Student: How does a small helical binder grip a site that mixes exposed greasy side chains, positive charges and bare loop backbone? The target is RimP, a ribosome maturation factor from a Marinimicrobia bacterium.

Target: MVDEERVKEIIKGVVEYNRCYLLSVEFKYHSSNKVYIKVIADSMTGIDLRTLTEITKILRDDVEFNEAVQLDYELEVSSPGVNWPLKERRDFVKHVGRELEIYHFIDSESSPVCGRLVEVGEDGIVLKTKKSGEKHFAYNEIDYGRVVLKW

Starting 83-residue binder: SKRERLKEKMKTEFKGYESKISVPEMEFIVEAAKEVLKNFGKGADLEKIIDTWNEQHIKKFGNNPYANEYFEVMKELVREAEQ

Co-folded model of the target and the binder:
Amino acid sequence: MVDEERVKEIIKGVVEYNRCYLLSVEFKYHSSNKVYIKVIADSMTGIDLRTLTEITKILRDDVEFNEAVQLDYELEVSSPGVNWPLKERRDFVKHVGRELEIYHFIDSESSPVCGRLVEVGEDGIVLKTKKSGEKHFAYNEIDYGRVVLKW
Amino acid sequence: SKRERLKEKMKTEFKGYESKISVPEMEFIVEAAKEVLKNFGKGADLEKIIDTWNEQHIKKFGNNPYANEYFEVMKELVREAEQ
């Protein structure tokens, strides 16, 4: 069994050194000798393919990473997709101007609230809804947000 | 209508790629799909439109094999819809 916490620590260090932040690491064991490792990372401005490729290369060449895994492995380093839940200020900043669905804990309001993200502040976000007005959400009122693709 | 059915199939198939393609790339791909749908049933060469968008995607974002794969899926859906 891989020391998953040690491997996650190494991955986090490489990701952060590249000015990104780690969202998740998933381990899927295909046999006693093989593991699939999926890393999801992002950045404040949105992680691009060049940066994902660099992180992948750095991890594959990293002595500590390879010693910690000790199995044959497949490594995938990806951005979060459109369905990745948005929870913190750092998740929302790159999406200003985009349509979001906000699932929330406000009992007097139905979930989700849909609108365009117009502001990301220290304490919360502001959406402009299609019906009227701006809706404000403190981060602790947000269960999660999702980006809405407009087809 | 055939156009609306094509749109729904495009959306359904795209769900398999939502975790593998960045939001800006996805937005670009959705614009490609809109142009295909706009020209559907009008005699346009829809596969050429799709190939042109794929070339532009590669130029703007680099070569993402998942995006390339979805553009191929889009061409398959167009072929089915035109039959």

Tutor: It needs to cover the nonpolar surface while satisfying the polar groups. All structures and binding effects here are computed predictions, not measurements. Each candidate changes the binder and is compared with the template, the best design so far.

Student: Val23 rests against the target's His95 and Arg98, and Glu27 forms a salt bridge with that arginine. Does Val23 to Ala with Glu27 to Ser improve binding?

Tutor: No, predicted binding worsens. Ala23 reaches the target's Lys94 and hydrogen-bonds to Arg98 through its backbone, but Ser27 forms no salt bridge. Shrinking both side chains probably leaves this patch poorly covered.

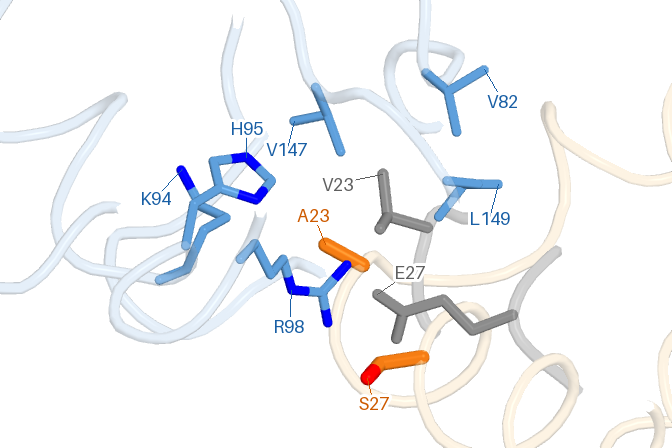
Val23 to Ala and Glu27 to Ser near the target's His95 and Arg98, with old side chains gray, new ones orange and target residues blue. Dashes in these pictures mark polar contacts in a single prediction; the text goes by what most predictions agree on, which may be fewer bonds.

Student: Would Glu27 to Arg, at that bridge, hold more firmly alongside Asn64 to Gln, which alters a contact with the target's Leu49?

Tutor: No, far less firmly in the prediction, which settles on no reliable binding arrangement. Repulsion from the target's Arg98 is plausible, though unconfirmed.

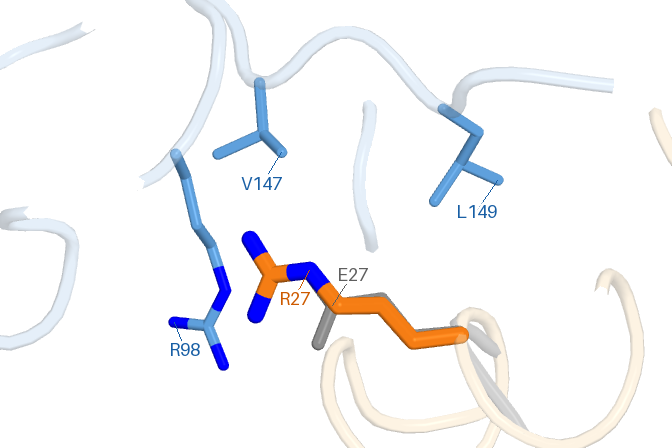
Glu27 to Arg, overlaid on the template's pose, near the target's Arg98.

Student: Phe14 lies against the target's Leu149 and Trp151, while Ile21 grazes its Ser79. Will Phe14 to Asn with Ile21 to Trp bind worse?

Tutor: No, about equally, as modelled. Asn14 keeps only the tryptophan contact, and Trp21 merely brushes the target's Ser79 to Gly81. Apparently this pair can do without the phenyl ring.

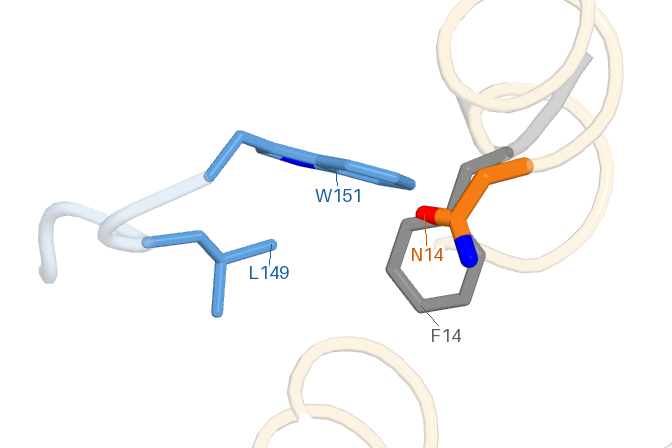
Phe14 to Asn beside the target's Leu149 and Trp151.

Student: Met26 touches the target's Val82 and Leu149; Tyr66 has no stable contact. Tell me, does Met26 to Gln with Tyr66 to Phe bind more tightly or loosely?

Tutor: More loosely, by prediction. Gln26 keeps both neighbors, and Phe66 meets the target's Glu76. A polar amide between greasy side chains may be costly, though either change could be responsible.

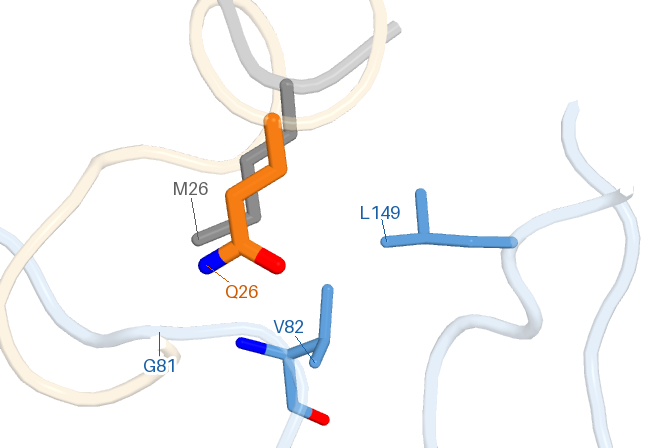
Met26 to Gln beside the target's Val82 and Leu149.

Student: Lys7 and Val30 both touch the target's Trp151, and Val30 also its Leu149. Relative to the template, is Lys7 to Phe with Val30 to Met tighter or looser?

Tutor: Neither; predicted affinity is similar. Phe7 stays on Trp151 and Met30 adds the target's Lys150, but the binder's Met10 and Lys34 lose their contacts. Gains and losses may cancel.

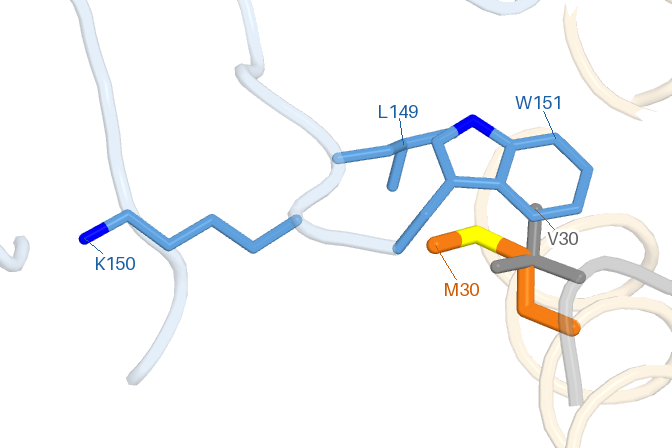
Val30 to Met beside the target's Leu149, Lys150 and Trp151.

Student: Back at the target's Val82, Leu149 and Arg98, does Met26 to Phe with Glu27 to Ser improve binding?

Tutor: No, it is computed to be roughly neutral. Ser27 loses touch with the target, while Phe26 extends to its Lys150 and Trp151. The broader ring may compensate for the missing salt bridge.

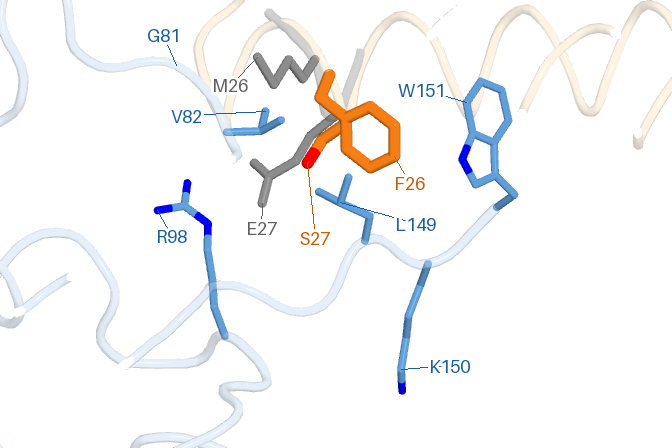
Met26 to Phe and Glu27 to Ser near the target's Val82, Arg98 and Leu149.

Student: Lys7 and Met10 both lean on the target's Trp151. Would Lys7 to Glu with Met10 to Ala hold more firmly?

Tutor: No, the expected grip is about the same. Glu7 loses contact, but Ala10 still reaches the ring. Neither long side chain seems essential.

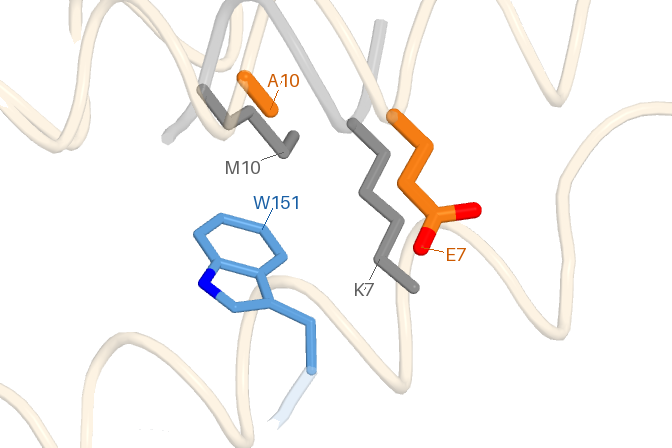
Lys7 to Glu and Met10 to Ala around the target's Trp151.

Student: Val30 sits on the target's Leu149 and Trp151, and Tyr70 just skims the latter. Will Val30 to Ile with Tyr70 to Phe bind worse?

Tutor: No, better in the prediction, so this becomes the template. Ile30 keeps both contacts and Phe70 has no steady one. The binder's Glu18 and Ile21 gain backbone hydrogen bonds to the target's Asn83 and Val82, respectively, which may explain the gain.

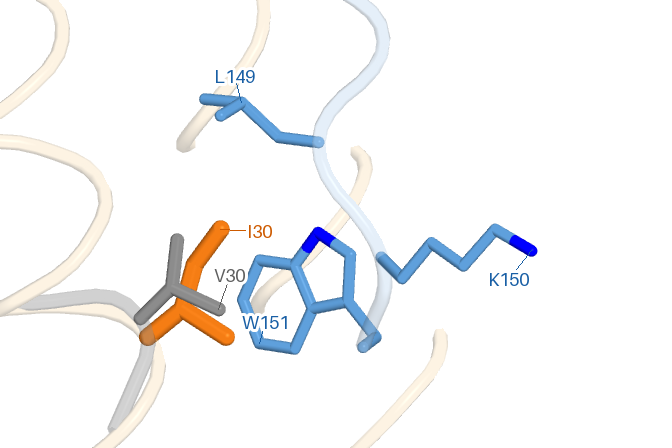
Val30 to Ile beside the target's Leu149 and Trp151.

Student: Ser22 lightly touches the target's loop from Ser79 to Val82. Does Ser22 to Pro, with Ile30 to Val over its Leu149 and Trp151, bind more tightly or loosely?

Tutor: More loosely, as modelled. Val30 keeps both partners and Pro22 presses on Ser79, but both new backbone bonds vanish. Proline's rigidity may distort the binder's loop.

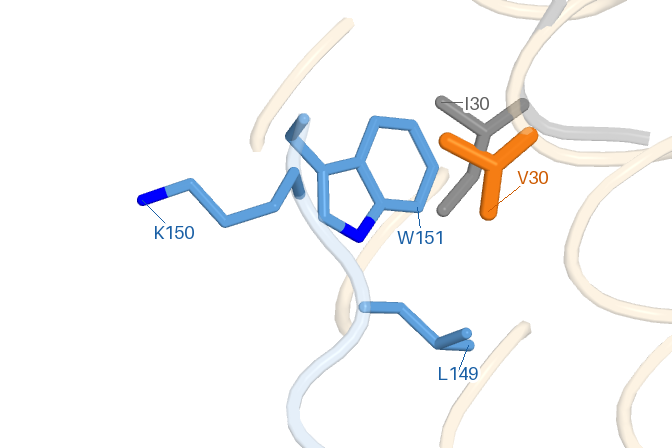
Ile30 to Val beside the target's Leu149 and Trp151.

Student: Ser19 brushes the target's Gly81 and Asn83, and Gly62 its Leu49. Is Ser19 to Lys with Gly62 to Ser tighter or looser than the template?

Tutor: Looser, by prediction. Lys19 remains peripheral and Ser62 settles against Leu49, while the binder's Glu18 stops nestling against Asn83. These small shifts offer no clear explanation.

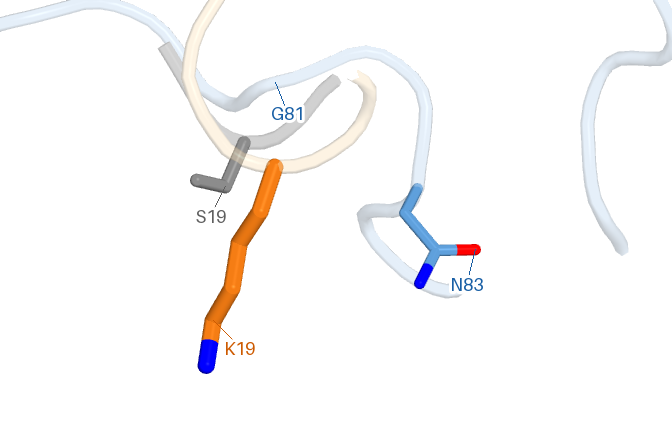
Ser19 to Lys near the target's Gly81 and Asn83.

Student: Met26 lies on the target's Val82 and Leu149; His57 has no lasting contact. Does Met26 to Gly with His57 to Phe improve binding?

Tutor: Yes, predicted binding improves, and both changes enter the template. Gly26 hardly reaches Leu149, and Phe57 makes no steady target contact. Removing bulk might ease the fit, or Phe57 might stabilize the binder; the contacts cannot decide.

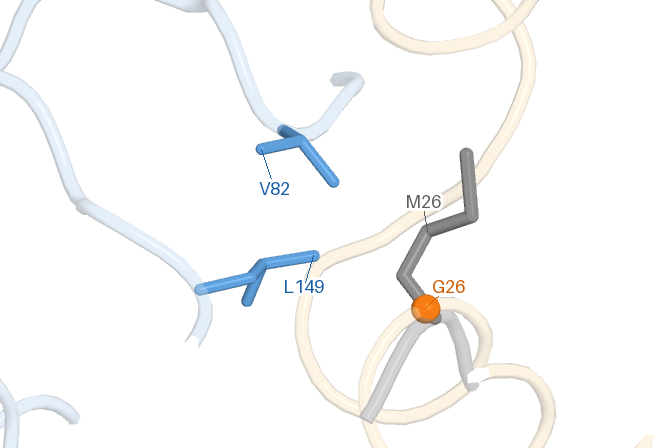
Met26 to Gly near the target's Val82 and Leu149.

Student: Lys11 touches the target's Trp151, and Glu27 still pairs with its Arg98. Would Lys11 to Pro with Glu27 to Arg hold more firmly?

Tutor: No, less firmly, as computed. Arg27 puts positive charge beside Arg98. Pro11 still meets the tryptophan, but the binder's Lys7 and Lys34 leave it. Repulsion and a proline-strained helix could both contribute.

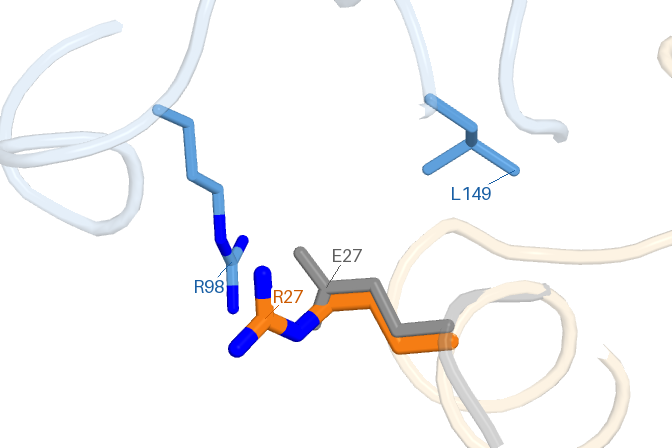
Glu27 to Arg near the target's Arg98 and Leu149.

Student: Glu18 makes backbone bonds with the target's Val82 and Asn83, and Ile21 with Val82. Will Glu18 to Leu with Ile21 to Arg bind worse?

Tutor: Yes, worse in the prediction. Arg21 keeps its bond, but Leu18 loses both and lies against the target's Leu149. The greasy side chain may pull the backbone away from its partners.

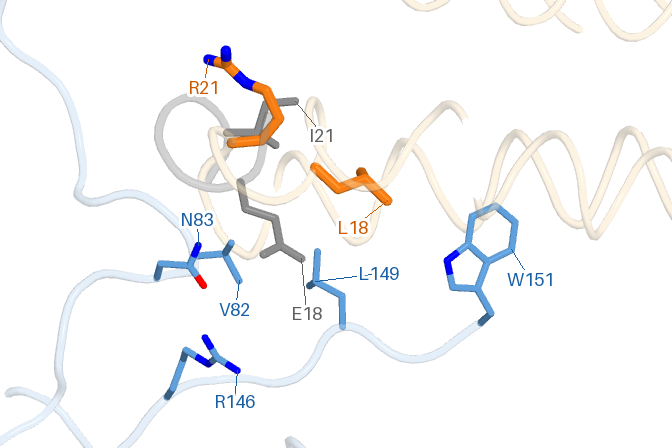
Glu18 to Leu and Ile21 to Arg near the target's Val82, Asn83 and Leu149.

Student: Ser19 and Ser22 both skim the target's loop around Gly81. Does Ser19 to Thr with Ser22 to Phe bind more tightly or loosely?

Tutor: Far more loosely, as modelled. Thr19 still only skims, Phe22 leans on the target's Ser79, and the backbone bond from Glu18 to the target's Asn83 disappears. The ring may prop the loops apart.

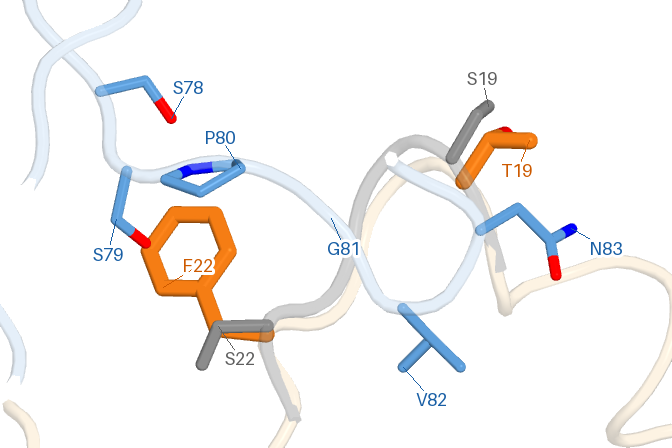
Ser19 to Thr and Ser22 to Phe along the target's loop from Ser78 to Asn83.

Student: Val23 now contacts the target's Val82, His95, Arg98 and Val147, and Ile30 its Leu149 and Trp151. Is Val23 to Tyr with Ile30 to Trp tighter or looser?

Tutor: Much looser, by prediction. Tyr23 hydrogen-bonds to the backbone of the target's Trp84, and Trp30 adds its Lys150. However, Tyr23 loses Arg98, and the backbone bond to Asn83 breaks. Together the rings probably crowd the interface.

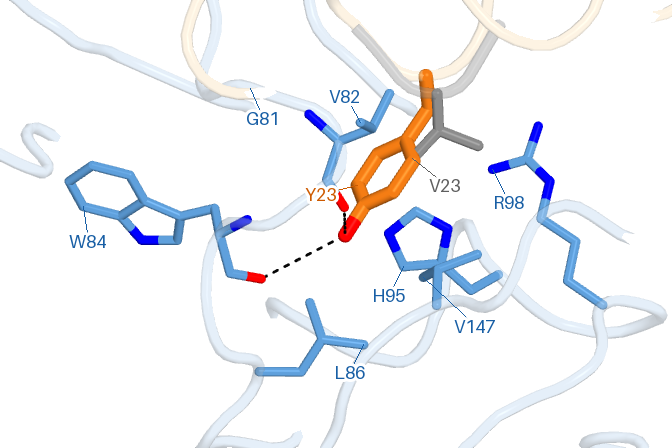
Val23 to Tyr near the target's Val82, Trp84, His95, Arg98 and Val147.

Student: Ile30 touches the target's Leu149 and Trp151, while Phe70 has no steady contact. Does Ile30 to Val with Phe70 to Tyr improve binding?

Tutor: Yes, predicted binding improves, and this becomes the template. Val30 keeps both contacts and Tyr70 grazes Trp151. This undoes an earlier favorable pair, so its value seems to depend on positions 26 and 57, for reasons the contacts don't reveal.

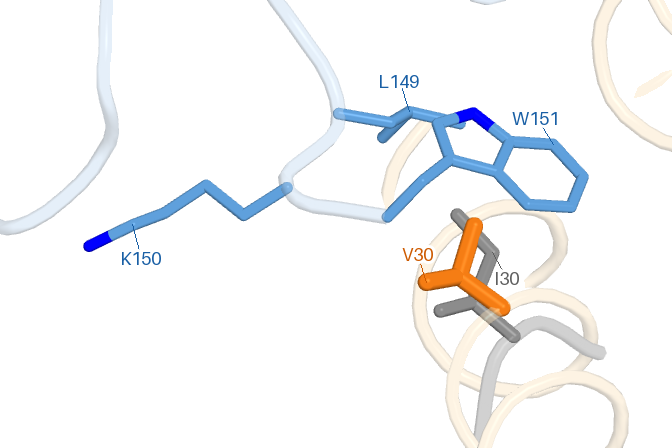
Ile30 to Val beside the target's Leu149, Lys150 and Trp151.

Student: Which design is best overall?

Tutor: That last one, predicted to bind far better than the start, with a confidently modelled interface. Only Met26 to Gly and His57 to Phe remain, and they were never tried separately.

Final binder: SKRERLKEKMKTEFKGYESKISVPEGEFIVEAAKEVLKNFGKGADLEKIIDTWNEQFIKKFGNNPYANEYFEVMKELVREAEQ

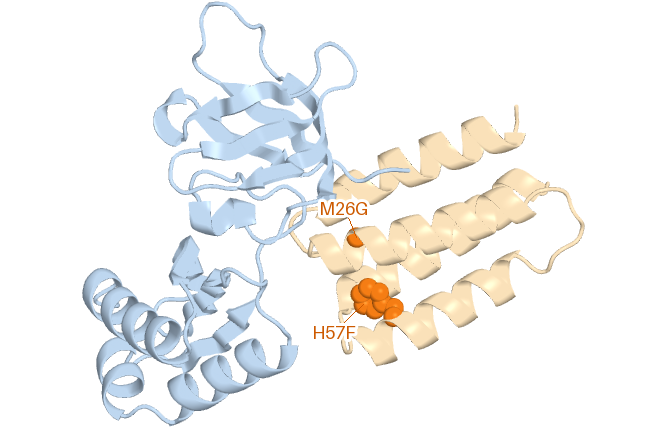
The final complex, with the target pale blue, the binder pale orange and side chains differing from the start as orange spheres.

Student: So what does this target want?

Tutor: The predictions favor surrounding its Leu149 and Trp151 with nonpolar surface from the binder's first two helices, centered on Phe14 and a modest aliphatic side chain at 30. Positions 7, 10 and 14 tolerate some substitution, and Lys34 can hydrogen-bond to the backbone of the target's Lys150.

They favor a compact Val23 by the target's His95 and Val147, Gly26 together with Phe57, and acids facing its arginines: Glu27 at Arg98 and, in the final design, Glu18 at Arg146. Binder residues 18 and 21 do best with their backbones bonded to the target's Val82 and Asn83, with a small serine at 22.

Although each came with a second change, the features to avoid appear to be positive charge at 27, leucine at 18, glutamine at 26, proline at 11 or 22, and large rings at 22 or at 23 and 30 together.